The target is BolA-like protein 2.

Target sequence: MELSADYLREKLRQDLEAEHVEVEDTTLNRCATSFRVLVVSAKFEGKPLLQRHRLVNECLAEELPHIHAFEQKTLTPEQWTRQRRE

Starting nanobody, numbered sequentially along the chain: QVQLVESGGGLVQAGGSLRLSCAASGISSSSGVMAWYRQDPGKQRALVARISSGGRTDYDDSVKGRFTISRDNAKNTVHLQMNSLKPEDTAVYYCNAHSEFTGRDYWGQGTQVTVSS

Backbone model:
Amino acid sequence: MELSADYLREKLRQDLEAEHVEVEDTTLNRCATSFRVLVVSAKFEGKPLLQRHRLVNECLAEELPHIHAFEQKTLTPEQWTRQRRE
Amino acid sequence: QVQLVESGGGLVQAGGSLRLSCAASGISSSSGVMAWYRQDPGKQRALVARISSGGRTDYDDSVKGRFTISRDNAKNTVHLQMNSLKPEDTAVYYCNAHSEFTGRDYWGQGTQVTVSS
Repeated sequence: MELSADYLREKLRQDLEAEHVEVEDTTLNRCATSFRVLVVSAKFEGKPLLQRHRLVNECLAEELPHIHAFEQKTLTPEQWTRQRRE
Repeated sequence: QVQLVESGGGLVQAGGSLRLSCAASGISSSSGVMAWYRQDPGKQRALVARISSGGRTDYDDSVKGRFTISRDNAKNTVHLQMNSLKPEDTAVYYCNAHSEFTGRDYWGQGTQVTVSS
């Protein structure tokens, strides 16, 4: 299975109806495929962090077994508006 | 790993045009803030143009109306169209990607732009 930052970005965008997705490939030394994702979705509104992360993990259920390290941030649209002005 | 590679620099006469390109890998160019910076000898890098994830653009006053930043999501590239070039535009131009996840910036190696009189 070929996993790329762009593949993950598009899948998360579609499946979670995300307003914004950032995916970074954090693989070191070309070993142990790893990614860092930031996902902004209205589907996270009103949910605690663990539930938000579970939604992402369910979306990527087929991909995660092939990923060595996976970091995620899950933001509501309101949180994203405050952060993106950085 | 995140990698940014600039191209399109070179020597051009005043009044001419160049198009810089920045190819991104390991991070989606459409998902974050991308920018072009310039560096003059002995100075810190200065912002030239920026494009946000939502497509909003921002330019240094000295280049407004002459330079245009754009994004090609299909090719994961960002461009800087440089028109009406002046000798004072001579510098090394760097592509920058900002990660909203970490707050870190990633940089390319730079491409030289030289504008002769």

All structures and outcomes here are computed, so every verdict on binding is a prediction, not a measurement.

The first design, Phe101Trp in the binder's CDR3, ranks far lower than the starting nanobody. Phe101 lies against the target's strand residues Arg36, Val37, Leu38, Glu71, Gln72 and Lys73, while its backbone hydrogen-bonds to Glu22 and Lys73. With tryptophan, the model finds no convincing pose. The larger ring may not suit a site that phenylalanine already fills well.

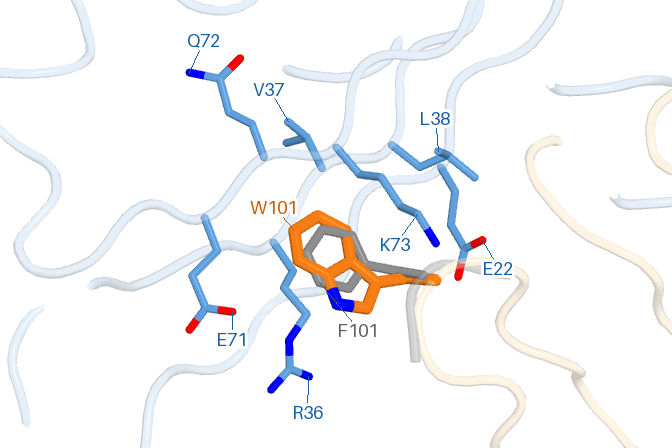
Phe101Trp near the target's Arg36, Leu38 and Lys73, with the old side chain gray, the new one orange and target residues blue. Each close-up shows one of several predicted models, with close polar atoms joined by dashes; the discussion ignores those that don't recur across predictions.

Tyr106Trp, also in CDR3, brings a large predicted loss. Tyrosine rests against the target's Glu24 and hydrogen-bonds to it, whereas the mutant cannot be placed reliably. Tryptophan is bulkier and lacks the hydroxyl, and either difference could matter beside a carboxylate.

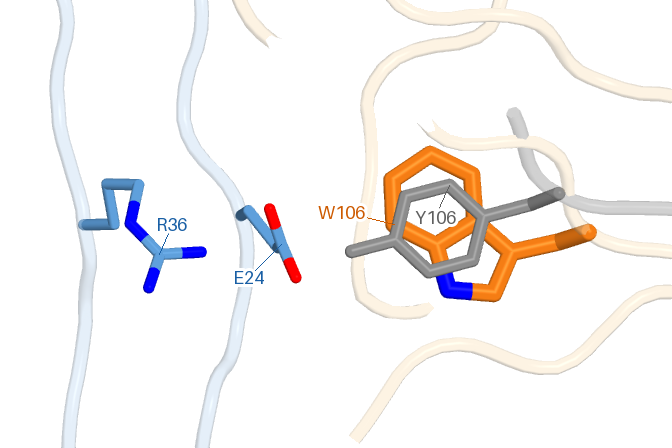
Tyr106Trp beside the target's Glu24 and Arg36.

Pairing Ser31Leu in CDR1 with Phe101Trp underperforms badly in silico. The binder's Ser31 touches the target's Glu22 and makes a backbone hydrogen bond to His20, but the double mutant has no dependable pose. Tryptophan alone does the same, so we learn little about leucine.

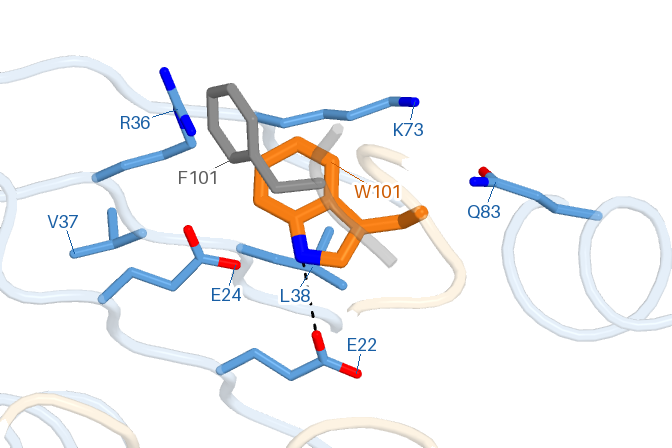
Phe101Trp among the target's Glu22, Arg36, Leu38 and Lys73.

With Phe101Ala, predicted affinity decreases. The nanobody adopts a different pose, in which Ala101 contacts the target's Ala69 and Phe70 and its backbone bonds to Thr26. A methyl group cannot cover the surface that the ring did, which suggests that Phe101 anchors the original arrangement.

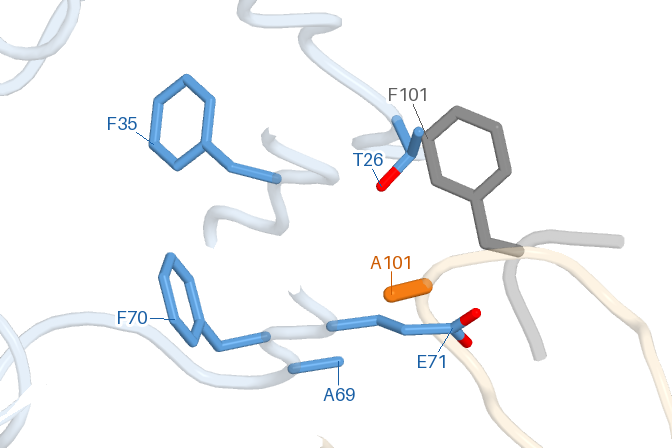
Phe101Ala near the target's Thr26, Ala69 and Phe70, with the old binder laid onto the new pose.

Ser31Gly ranks higher than the start. Glycine gives up serine's contact with the target's Glu22 and its bond to His20, which it now only grazes. The gains appear elsewhere in CDR1: Ile27 meets the target's Glu22, and Ser28 settles against Ala5 and hydrogen-bonds to Asp6, both in a helix. The binder's Tyr106 loses its packing on Glu24 but keeps the hydrogen bond. Glycine's flexibility plausibly lets the loop seat itself better, and this design becomes the incumbent, the best so far and the base for further mutations.

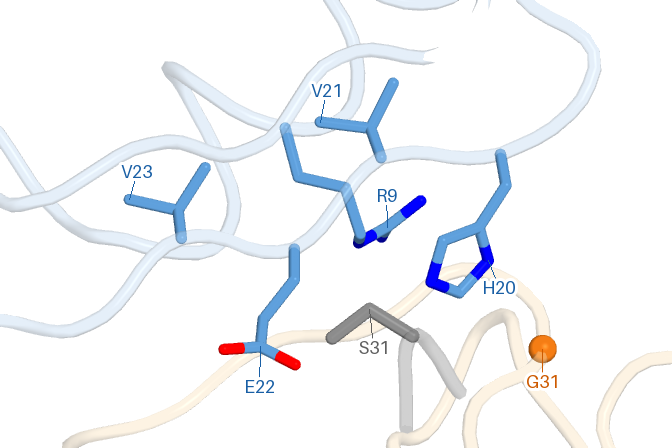
Ser31Gly near the target's His20 and Glu22.

Ser53Asp in CDR2, together with Tyr106Phe, is expected to hurt considerably. In the incumbent, Ser53 hydrogen-bonds to the target's Arg84 and Tyr106 to Glu24, while the mutant yields no trustworthy pose. Aspartate might seem a natural partner for arginine, but it adds charge next to an acidic target surface, and phenylalanine removes a bonding hydroxyl. Either could be responsible.

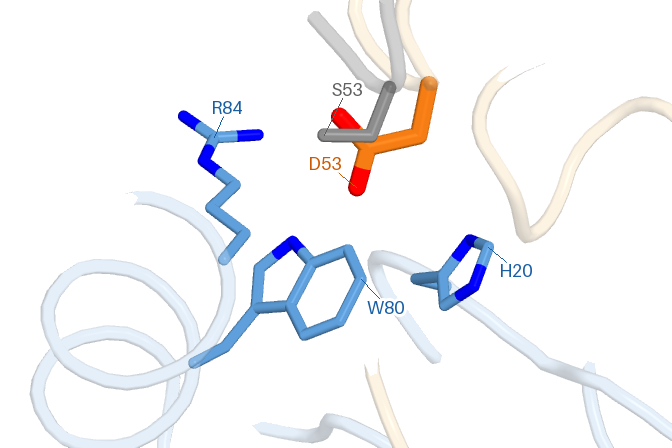
Ser53Asp near the target's His20, Trp80 and Arg84, with the variant laid onto the earlier pose.

Phe101Trp, now on the Gly31 background, ranks far below the incumbent. This time there is a pose, and tryptophan touches the same target residues as phenylalanine, but the backbone hydrogen bonds to Glu22 and Lys73 are gone. A bigger ring may hold the loop just out of bonding position.

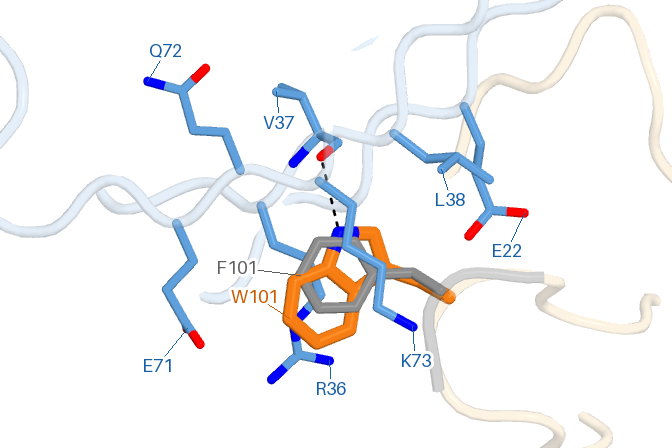
Phe101Trp against the target's Glu22, Arg36, Leu38 and Lys73.

Combining Ser28Phe with Ser53Ile sharply lowers predicted affinity. The binder's Ser28 nestles against the target's Ala5, Asp6 and Arg9, hydrogen-bonding to the latter two and pairing its backbone with Val23. Both replacements are larger and cannot form side-chain hydrogen bonds, so Ser53's link to Arg84 is forfeited too. No credible pose emerges, and the blame cannot be divided.

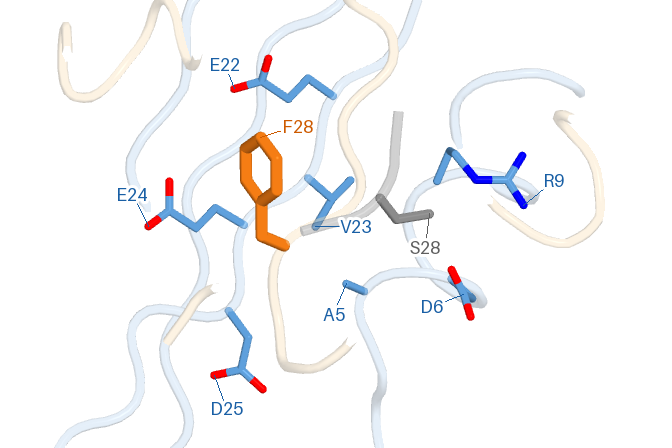
Ser28Phe near the target's Ala5, Asp6 and Arg9, with the variant laid onto the earlier pose.

Gly26Ser with Ser28Thr also gives a large predicted loss, leaving the binding mode uncertain. These CDR1 mutations look mild, but Gly26 pairs backbone to backbone with the target's Asp25, as Ser28 does with Val23. A new side chain at 26 or a branched one at 28 could disturb that close approach to the strand.

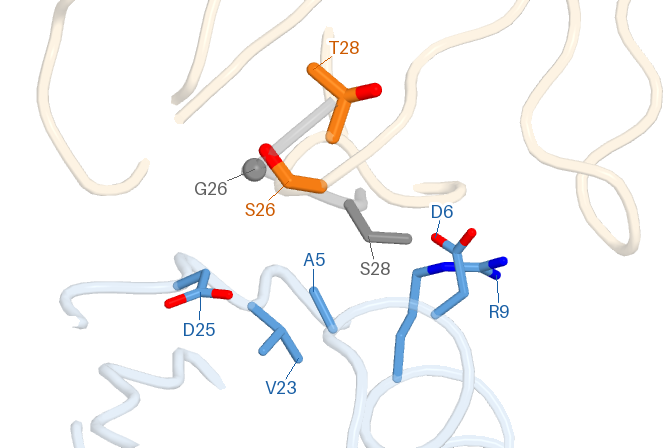
Gly26Ser and Ser28Thr near the target's Asp6, Val23 and Asp25.

Ser53Phe plus Glu100Tyr outperforms the incumbent in silico. Phe53 trades serine's hydrogen bond to the target's Arg84 for packing against His20, Trp80 and Arg84. In CDR3, Tyr100 keeps glutamate's backbone bonds to Glu22 and Gln83 and its contact with Trp80, and also reaches Arg84. Aromatic rings are good partners for the flat faces of tryptophan, histidine and arginine, which may explain the gain. Both mutations carry forward.

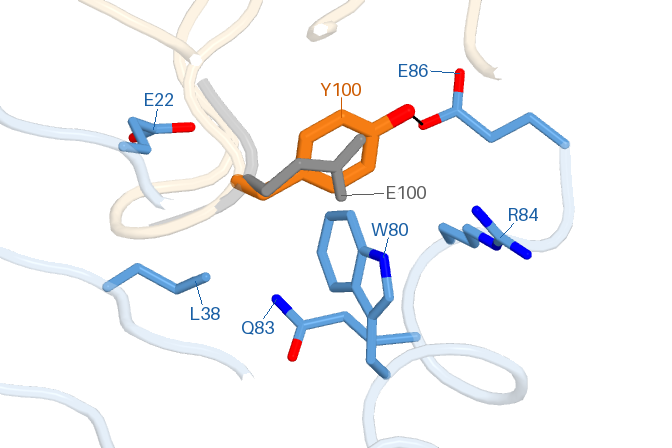
Glu100Tyr near the target's Trp80, Gln83 and Arg84.

The reversion Tyr100Glu ranks far lower. The backbone bonds survive, but position 100 loses the target's Arg84, and the binder's Phe53 comes away from His20, Trp80 and Arg84. A new contact between the binder's Ser29 and the target's Glu22 does not compensate. Tyr100 therefore matters in this background, apparently in part by helping Phe53 stay seated.

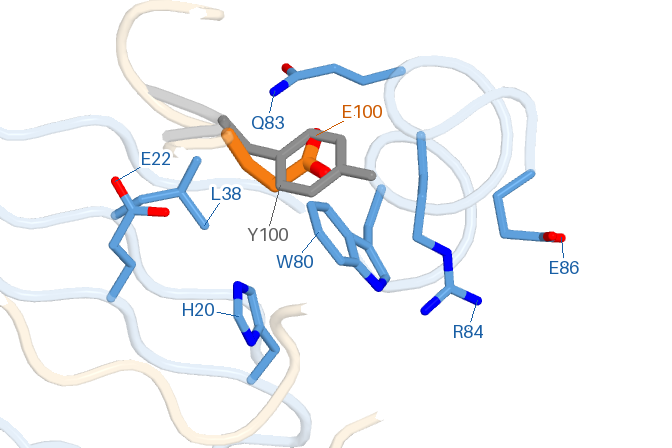
Tyr100Glu near the target's His20, Trp80 and Arg84.

Gly32Thr in CDR1 with Ser99Asn in CDR3 is expected to hurt substantially. Gly32 only brushes the target's His20, while Ser99 hydrogen-bonds to Glu22. The mutant has no reliable pose. Threonine's branching might constrain CDR1, or asparagine might be too long for serine's bond, but this design cannot distinguish the two.

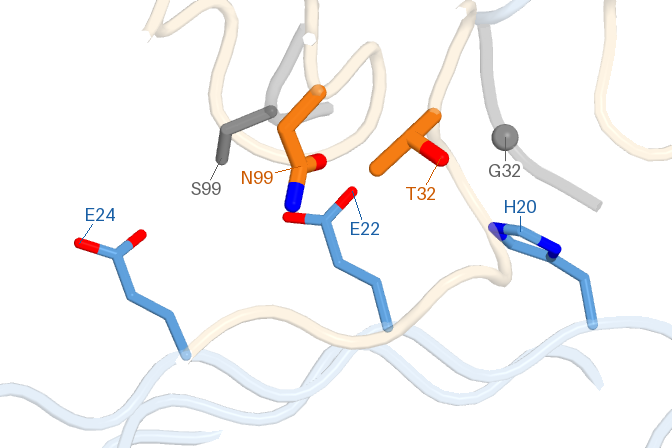
Gly32Thr and Ser99Asn near the target's His20, Glu22 and Glu24, with the variant laid onto the earlier pose.

For Gly32Gln with Thr102Ser, predicted affinity increases. Glutamine, long and polar but uncharged, reaches over to lie against the target's Glu22, while Ser102 in CDR3 retains only a trace of threonine's contact with Arg36. The surroundings shift as well: the binder's framework residue Gln1 gains backbone bonds to the target's Asp25 and Thr27, and Ile27 meets Glu24. In exchange, the binder's Val2 leaves Glu24, and Ser28 loses its contact with Ala5 and its bond to Arg9. This design is the new incumbent.

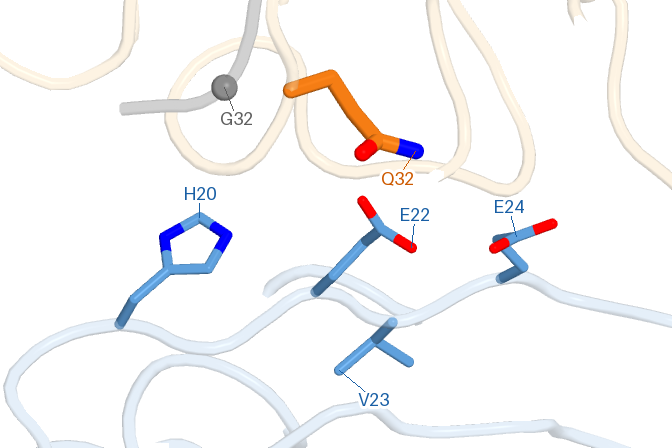
Gly32Gln near the target's His20, Glu22 and Glu24.

Ser102Tyr underperforms by a wide margin in silico. Tyrosine actually adds contacts, packing against the target's Arg36 and hydrogen-bonding to Glu71. However, the binder's Arg104 now sits close to Arg36, and repulsion between the positive charges may outweigh those additions.

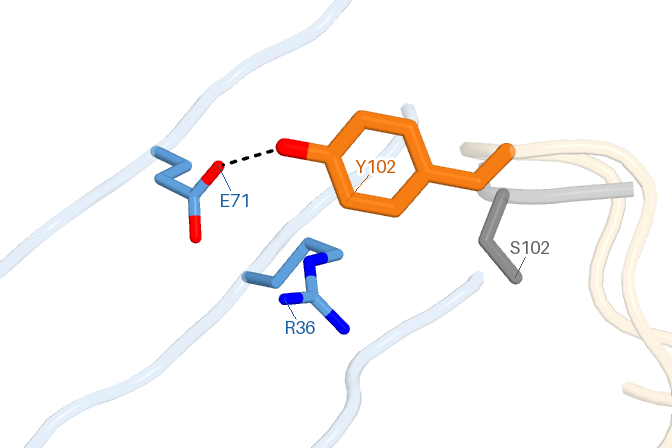
Ser102Tyr beside the target's Arg36 and Glu71.

His98Glu with Phe101Glu, both in CDR3, ranks far lower. His98 makes only glancing contact with the target's Glu22, whereas Phe101 still spreads across the strands. The model cannot settle on a pose for the mutant, plausibly because it loses the anchoring ring and brings negative charge toward the target's Glu22 and Glu71.

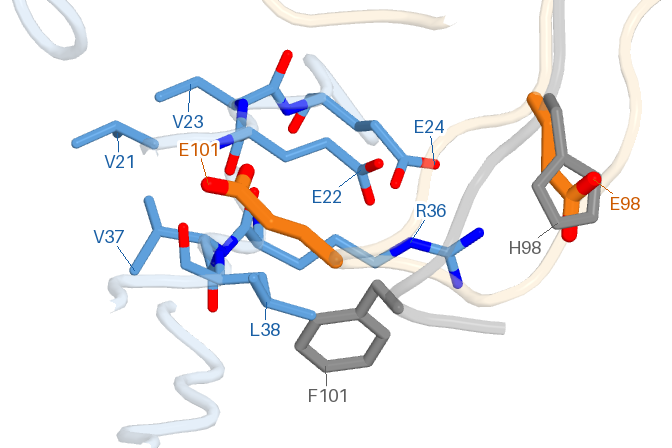
His98Glu and Phe101Glu near the target's Glu22, Glu24 and Arg36, with the variant laid onto the earlier pose.

Reverting with Gln32Gly produces a predicted loss. Glycine gives up the target's Glu22 and again just skims His20. The binder's Ser28 recovers Ala5 and Arg9, but Gln1 loses its added bonds to Asp25 and Thr27, and Ser30 its bond to Arg9. Because Ser102 stays in place, this isolates a benefit from Gln32, while the value of Ser102 remains unclear.

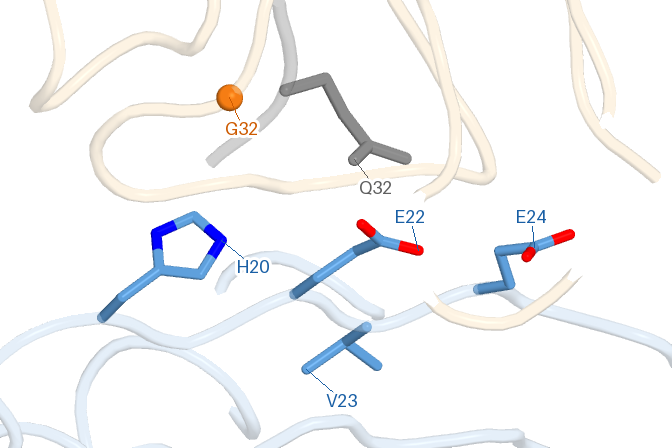
Gln32Gly near the target's His20 and Glu22.

Phe53Glu with Tyr106Pro lowers predicted affinity steeply and leaves no convincing pose. Glutamate removes the ring lying on the target's His20 and Trp80. Proline constrains the backbone and cannot supply tyrosine's hydrogen bonds, which in the incumbent reach both Glu24 and Arg36. Either change could account for the drop.

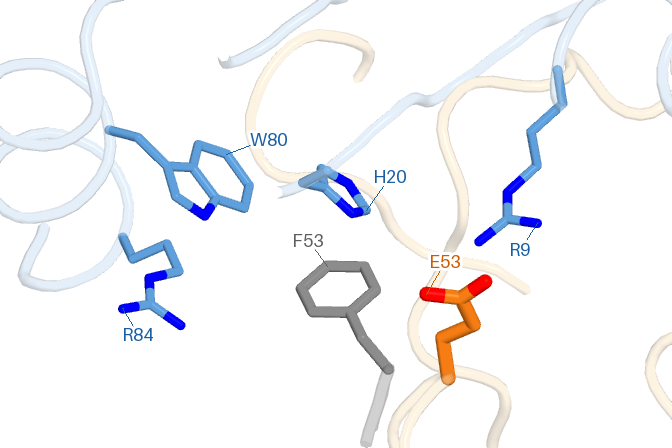
Phe53Glu near the target's His20, Trp80 and Arg84, with the variant laid onto the earlier pose.

The best design overall carries Ser31Gly, Gly32Gln, Ser53Phe, Glu100Tyr and Thr102Ser. It ranks far higher than the start, and its interface is predicted with confidence.

Final sequence: QVQLVESGGGLVQAGGSLRLSCAASGISSSGQVMAWYRQDPGKQRALVARISFGGRTDYDDSVKGRFTISRDNAKNTVHLQMNSLKPEDTAVYYCNAHSYFSGRDYWGQGTQVTVSS

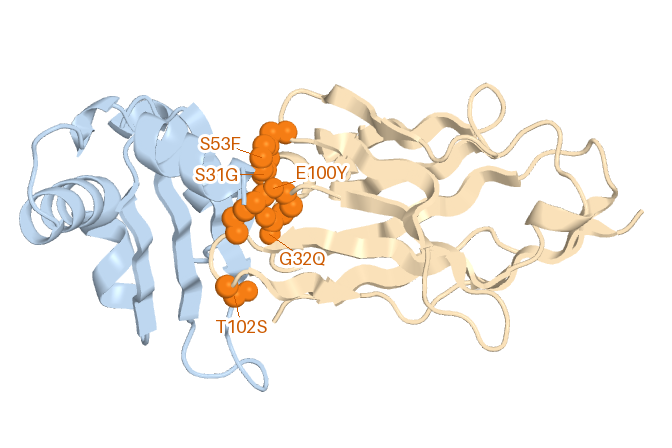
The final complex, with the target pale blue, the binder pale orange and side chains that differ from the start as orange spheres.

Against this target, the predictions favor aromatic residues at a few specific binder positions. Phenylalanine at 101 covers the target's strands around Arg36 and Glu71 to Lys73 while keeping its backbone bonds, and neither tryptophan nor alanine replaces it. Tyrosine at 100, accompanied by phenylalanine at 53, covers the patch formed by the target's His20, Trp80 and Arg84. Tyrosine at 106 offers a hydroxyl to the target's Glu24 and Arg36.

Along the target's acidic stretch from Glu22 to Asp25 and the helix bearing Asp6 and Arg9, the models prefer flexible or uncharged polar binder residues, notably glycine at 31 and glutamine at 32. Gly26, Ser28 and Ser99 also look worth keeping, though they were only changed in pairs. The predictions argue against tryptophan at 101 or 106, glutamate at 100 and tyrosine at 102. More tentatively, they discourage adding acidic residues to this interface or bringing the binder's Arg104 close to the target's Arg36.